Q: The target is a PDZ domain-containing protein from a Chloroflexota bacterium.

Target sequence: MVGVEGMGYAISINFANSIIEQLITKGYVVRPWLGVALHSVNQWLALRYDLATDKGAFITNVASDSPADEAGLAPGDVIVGINDTEISTAEDLIQAIHSSQIDQVVKITFWRSDNKNITYATLAESPPP

Starting nanobody, numbered sequentially: QVQLAESGGGLVQAGGSLRLSCAASGRDFIFLIMGWFRQAPGKERDFVAGISWSGRRTYYADSVKGRFTITRDNYKNTLYLQMDSLKPEDTAVYYCKGLLRDLRTGEEYDVWGQGTLVTVSS

The two are predicted to dock like this:
């Protein structure tokens, strides 16, 4: 069971039932997916890779043929925004993606070297485990 | 074999100052970046401050900004941490860390020192 507990929050019964239904029918939960492997930026990482920011989601890998790949995201990029949401950590980005919808077009704001860039990605279904 | 050795820790009154040093020994290396981390009892090791080779980029944890100053002397292969306006919550073992580049092989890896205890009494 995937918990979204951080936990002063209540999960809606409809959301929990949707997760249970997917596990029964498909054997796994289908989620919106960007296709990136991430590490949270911190000051040591920013120094190590001479990053333009000391906060964000650093891309370590991009899955082939993923929404991120099609959007032109690459290892070494630092995602700092998705739509109107600021991204300070990998966990922020993961949560923002999981709160989006499959097939949703999202605006990704990211640093590449010293340049802040924008791209658009169409979120896909997460692949089976 | 490259080693980092911290010194300058000790007991100090709240509001006081200490200067930590971290001397690097060995041959055929440079440290691309260096930094200080600290670990209070029962807690994880946390970043305190970091500095690039040239000294042009520095970063500080929010809890120490304005009170601590990191510097490095590349001729002496020594890293420093000036700690001013010390608070009891600064009590920890302080560790020196460096991203080493081996000049013979081109390999890059992290090196840690052994730690020096700083105790700040109220």
């Amino acid at each position: 069971m995937v918990g979204v507990e951080g936990m002063g929050y209540a999960i809606s019964i409809n959301f929990a039932n949707s997760i249970i239904e997917q596990l029964i029918t498909k054997g796994y939960v289908v989620r919106p997916w960007l296709g990136v492997a991430l590490h949270s930026v911190n000051q040591w990482l920013a120094l190590r890779y001479d990053l333009a920011t000391d906060k964000g989601a650093f891309i370590t890998n991009v899955a082939s043929d993923s929404p991120a790949d099609e959007a032109g995201l690459a290892p070494g990029d630092v995602i700092v925004g998705i739509n109107d949401t600021e991204i300070s950590t990998a966990e922020d980005l993961i949560q923002a993606i999981h709160s989006s919808q499959i097939d949703q077009v999202v605006k990704i704001t990211f640093w590449r070297s010293d340049n802040k860039n924008i791209t658009y990605a169409t979120l896909a279904e997460s692949p089976p485990p | 074999q490259v080693q980092l050795a911290e010194s300058g820790g000790g007991l100090v009154q709240a509001g006081g100052s200490l200067r930590l040093s971290c001397a690097a020994s060995g041959r055929d290396f440079i440290f691309l970046i260096m930094g200080w981390f600290r670990q209070a009892p029962g807690k994880e090791r946390d970043f305190v401050a970091g500095i690039s080779w040239s000294g042009r980029r520095t970063y500080y944890a929010d809890s120490v900004k304005g009170r601590f100053t990191i510097t490095r002397d590349n001729y002496k292969n020594t890293l420093y941490l000036q700690m001013d306006s010390l608070k009891p919550e600064d009590t920890a073992v302080y560790y020196c860390k460096g991203l080493l580049r081996d000049l013979r092989t081109g390999e890059e890896y992290d090196v840690w020192g052994q730690g020096t205890l700083v105790t700040v009494s109220s």

A: All structures and binding changes here are computed, not measured.

Q: In the first trial, does S52F+K97I bind more tightly or more loosely than the starting sequence?

A: More loosely, the model predicts. Binder S52 in CDR2 grazes target L47, and binder K97 in CDR3 rests against target W44. The variant has no reliable placement, and neither swap can be singled out.

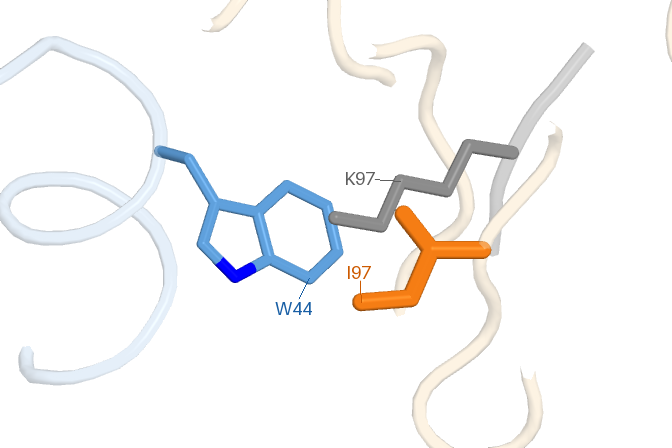
K97I near target W44, with the old side chain gray, the new one orange and target residues blue. Only one of the repeated predictions is pictured each time, with dashes for its possible hydrogen bonds; some don't hold up in repeat predictions, and the text doesn't count them.

Q: Does R57G+D110A leave the target bound more firmly?

A: No, about as firmly, by prediction. Binder R57 in CDR2 forms a salt bridge with target D50, while binder D110 in CDR3 brushes target W44. Both seem dispensable, though the variant's pose is uncertain. The starting sequence remains the parent sequence.

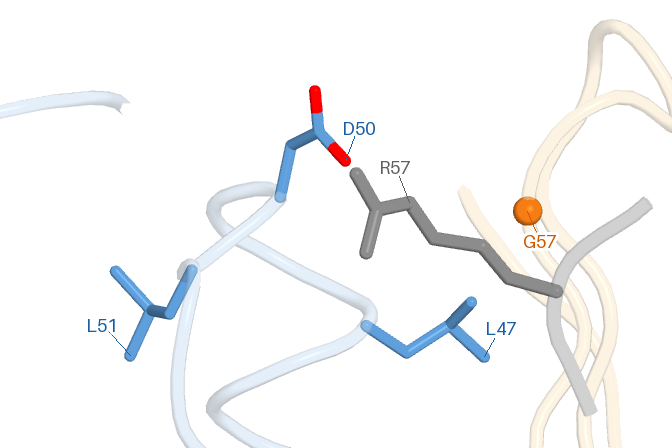
R57G with target L47, D50 and L51.

Q: Is I33Y better, worse or a tie?

A: Far better, as modelled. In CDR1, isoleucine touches target W44, L47 and R48; tyrosine keeps L47 and R48, and the pose shifts. Binder S52 now meets target L47 and hydrogen-bonds to target D50. Binder F37 leaves target W44, binder Y59 leaves target D54, and binder R57 loses its salt bridge. The larger ring may seat CDR2 more favourably. I33Y joins the parent sequence.

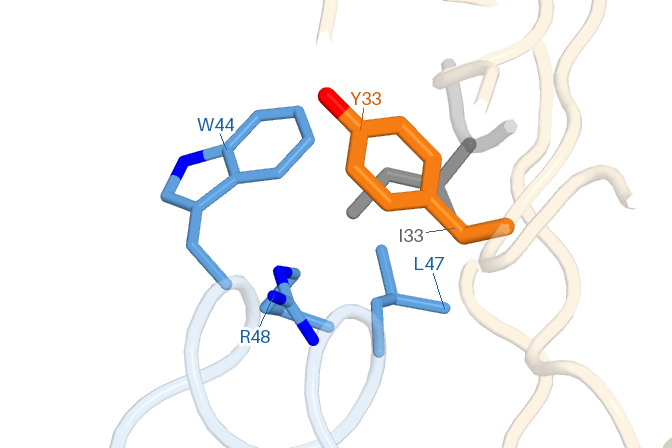
I33Y with target W44, L47 and R48.

Q: Does S54H+R57I cost any binding?

A: Yes, a large predicted loss. In CDR2, binder S54 hydrogen-bonds to target D50 through side chain and backbone, while binder R57 touches target A46 and bonds to the target's L51 backbone. No dependable pose emerges. Histidine may be too bulky, and isoleucine's side chain cannot hydrogen-bond, but either could be responsible.

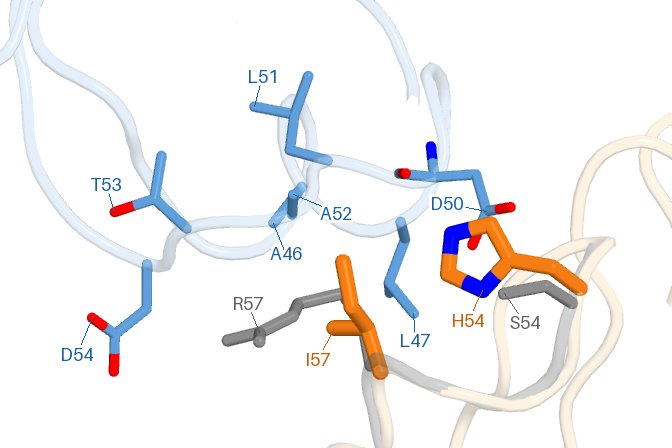
S54H+R57I laid onto the parent sequence's pose, with target A46, L47 and D50 through D54.

Q: Is G55R a favourable change?

A: Neutral, in the prediction. This CDR2 glycine only skims target D50, and arginine finds no lasting partner, so its charge apparently goes unused. Binder Y33 regains target W44, but the parent sequence stays.

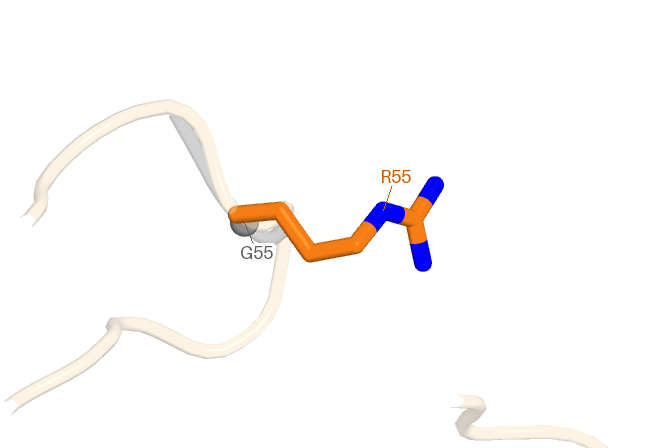
G55R, with no target residue close enough to draw.

Q: Does Y59R+R101K bind more tightly or more loosely than the parent sequence?

A: More loosely, as computed. Binder Y59 in CDR2 lies against target Q43, A46 and L47; arginine keeps only Q43, adding a hydrogen bond. Binder R101 in CDR3 sits near the like-charged target R48, whereas lysine makes no stable contact. Binder R57 picks up target L47. Losing the ring's nonpolar contacts may hurt, though that swap is not isolated.

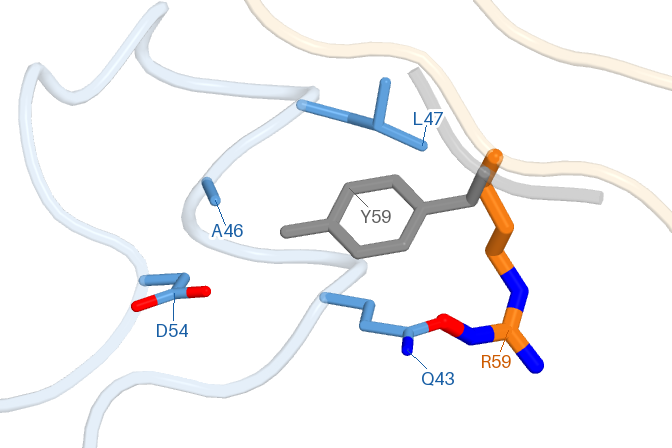
Y59R with target Q43, A46, L47 and D54.

Q: Does I51M give a firmer hold?

A: No, the predicted hold is much weaker, with no settled pose. Binder I51 hardly reaches target L47, so contacts don't explain this. Its branched side chain may support CDR2 from within.

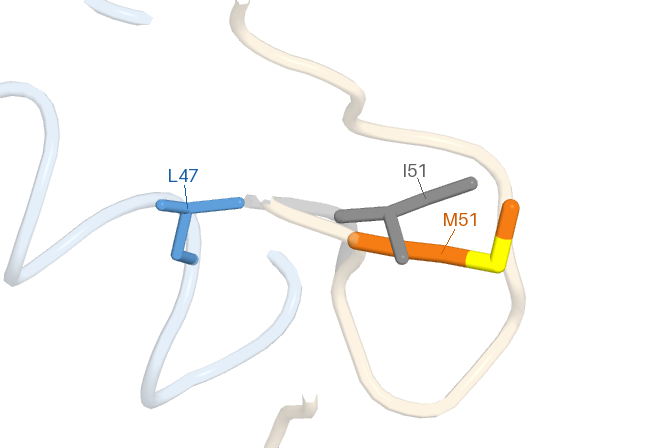
I51M with target L47.

Q: Better, worse or a tie for R56N?

A: Far worse, by prediction. Binder R56 in CDR2 forms salt bridges with target D50 and D114, bonds to the target's D50 and L51 backbone, and touches its A52. Short, neutral asparagine holds none of these. Binder W53 and S54 also lose contacts with target D50, and binder R57 leaves target A46. Binder R57 bridges to target D114 and binder Y33 meets target W44, without compensating. This acidic patch seems to need arginine's reach and charge.

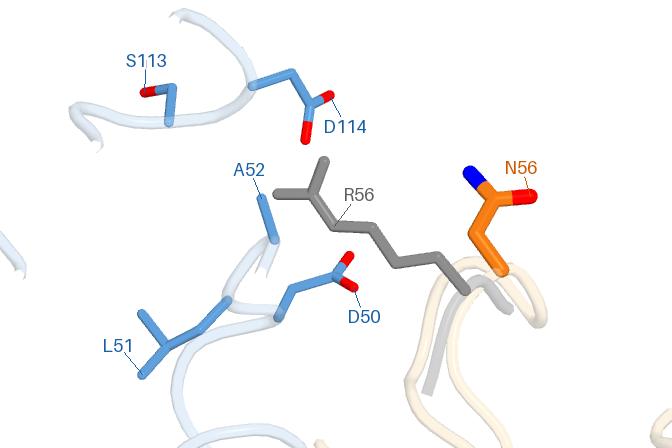
R56N with target D50, L51, A52, S113 and D114.

Q: Is there a cost to R101P?

A: Yes, modelled binding falls sharply, and the pose becomes unreliable. Removing the binder's positive charge near target R48 might be expected to help, so contacts offer no explanation. Proline may distort CDR3.

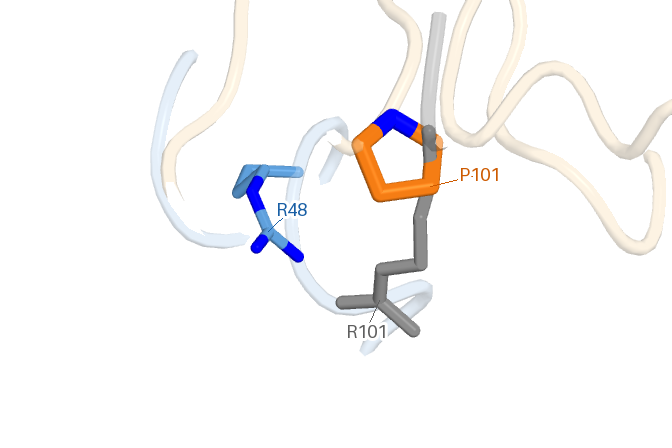
R101P laid onto the parent sequence's pose, with target R48.

Q: Is S52E+L99G favourable?

A: No, it is predicted to be strongly unfavourable, with no trustworthy pose. Binder S52 fits against target L47 and hydrogen-bonds to target D50; binder L99 in CDR3 leans on target R48. Glutamate would put like charges together and glycine removes the leucine's contact surface, so either could matter.

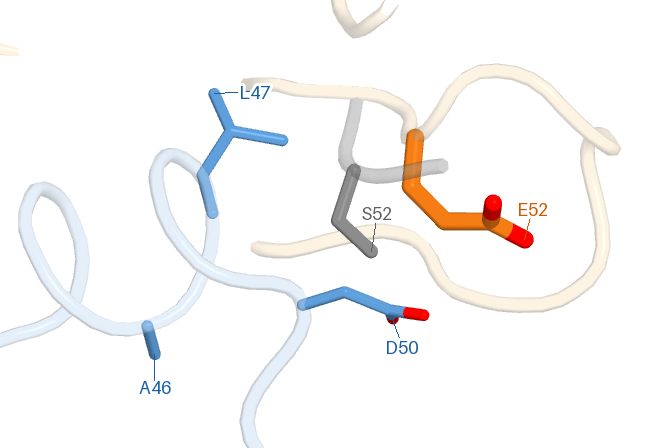
S52E with target A46, L47 and D50.

Q: Tighter or looser with G50W?

A: Tighter, the model predicts. At the start of CDR2, glycine scarcely meets target L47, while tryptophan presses against it, plausibly covering exposed nonpolar surface. Binder R57 gains target D54, although binder R56 loses target L51 and binder Y59 loses target A46. G50W is carried forward.

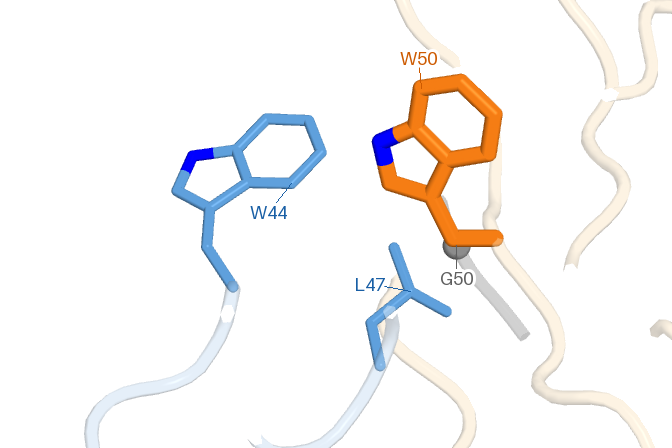
G50W with target W44 and L47.

Q: Does W53S bind more firmly?

A: No, about as firmly, as computed. This CDR2 tryptophan rests on target D50, and serine hydrogen-bonds to it instead, apparently an even trade. Binder R57 adds a bond to the target's T53 backbone. The parent sequence keeps W53.

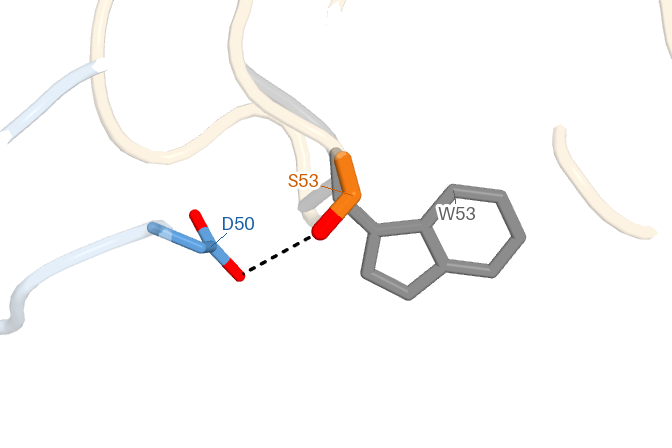
W53S with target D50.

Q: Is W50A better, worse or a tie?

A: A predicted tie. Alanine still touches target L47, suggesting that the contact matters more than the side chain's size. Binder F47 meets target W44, binder R56 regains the target's L51 backbone, and binder R57 trades packing for a salt bridge with target D54; binder Y33 loses target R48. The parent sequence keeps W50.

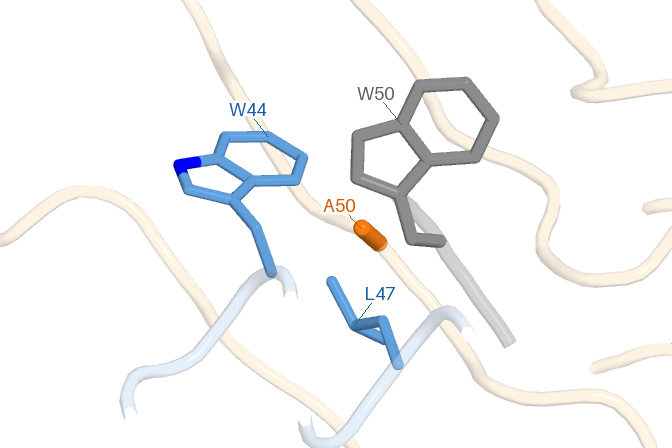
W50A with target W44 and L47.

Q: Does R57Y+Y59I cost anything?

A: No, it gains predicted binding. Binder R57 touches target A46, T53 and D54 and bonds to the target's L51 and A52 backbone. Tyrosine instead lies across target A46, L47, D50 and L51, bonding to the backbone of L51 and T53. At binder position 59, isoleucine keeps target Q43 and L47 but drops tyrosine's bond to the Q43 backbone. Binder R56 exchanges its target A52 contact for a bond to target L51. A ring with a hydroxyl plausibly suits this mixed surface, but the credit belongs to the pair, and both are kept.

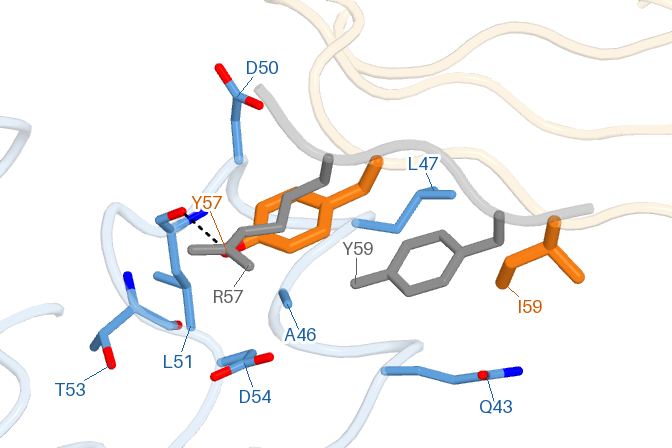
R57Y+Y59I with target Q43, A46, L47, D50, L51, T53 and D54.

Q: Is Y33W+S54N a favourable change?

A: No, the prediction is much worse and the pose unresolved. Binder Y33 fits against target W44, L47 and R48, and binder S54 hydrogen-bonds to target D50. Both replacements are larger and might disturb those fits; their effects cannot be separated.

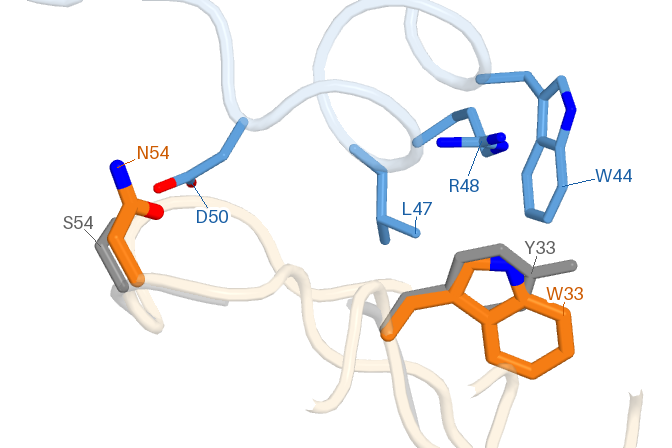
Y33W+S54N laid onto the parent sequence's pose, with target W44, L47, R48 and D50.

Q: Does S52E+L99P bind more tightly or more loosely?

A: Far more loosely, as modelled, with no convincing placement. Binder S52 again contacts target L47 and D50, and binder L99 target R48. Repulsion between glutamate and D50 would fit both S52E trials, but both also remove L99, and proline could strain CDR3.

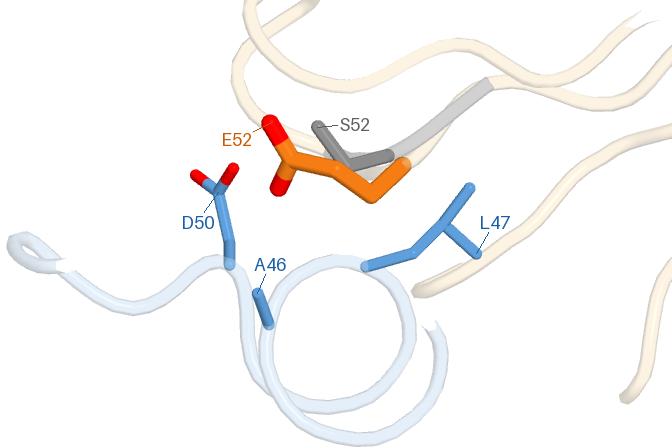
S52E laid onto the parent sequence's pose, with target A46, L47 and D50.

Q: Does I59R leave the target more firmly bound?

A: No, much less firmly, by prediction. Binder I59 nestles against target Q43 and L47; with arginine, the pose is uncertain. Together with the earlier Y59R trial, this suggests that the spot prefers a nonpolar surface to a long, charged side chain.

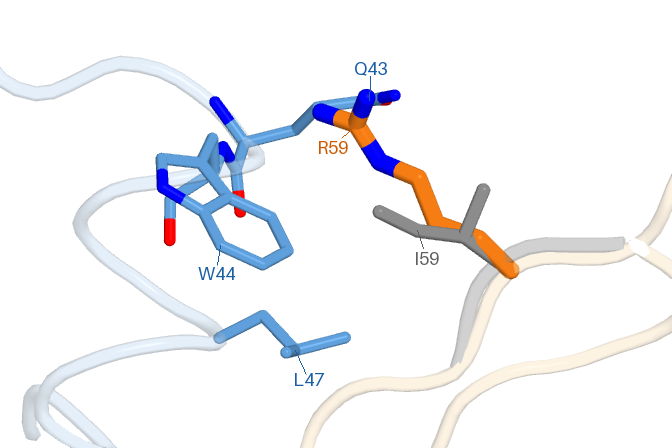
I59R laid onto the parent sequence's pose, with target Q43, W44 and L47.

Q: Which design is best overall?

A: The one carrying I33Y+G50W+R57Y+Y59I. It is predicted to bind far better than the start, and its modelled interface is confident.

Final sequence: QVQLAESGGGLVQAGGSLRLSCAASGRDFIFLYMGWFRQAPGKERDFVAWISWSGRYTIYADSVKGRFTITRDNYKNTLYLQMDSLKPEDTAVYYCKGLLRDLRTGEEYDVWGQGTLVTVSS

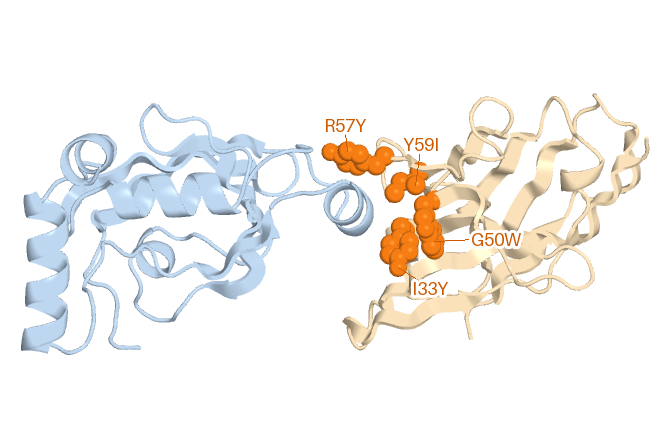
The final complex, with the target pale blue, the binder pale orange and side chains that differ from the start as orange spheres.

Q: What does this target want from a binder?

A: The predictions favour covering the target's helix around L47 while hydrogen-bonding to the following loop around D50.

On the helix, that means tyrosine at binder position 33, tryptophan or alanine at 50, and an uncharged, hydrophobic side chain at 59. Binder L99 and E108 meet target R48 through packing and a salt bridge, though neither is tested alone.

On the loop, the predictions favour binder R56 reaching target D50 and D114, with small hydrogen-bonding serines at 52 and 54. Binder Y57, paired with I59, spans helix and loop. Binder position 53 accepts serine, and 55 accepts arginine.

They argue against I51M, R56N, R101P and arginine at binder position 59. Larger or acidic residues at 52, larger ones at 54, tryptophan at 33 and losing L99 also look risky, although that evidence comes only from paired swaps.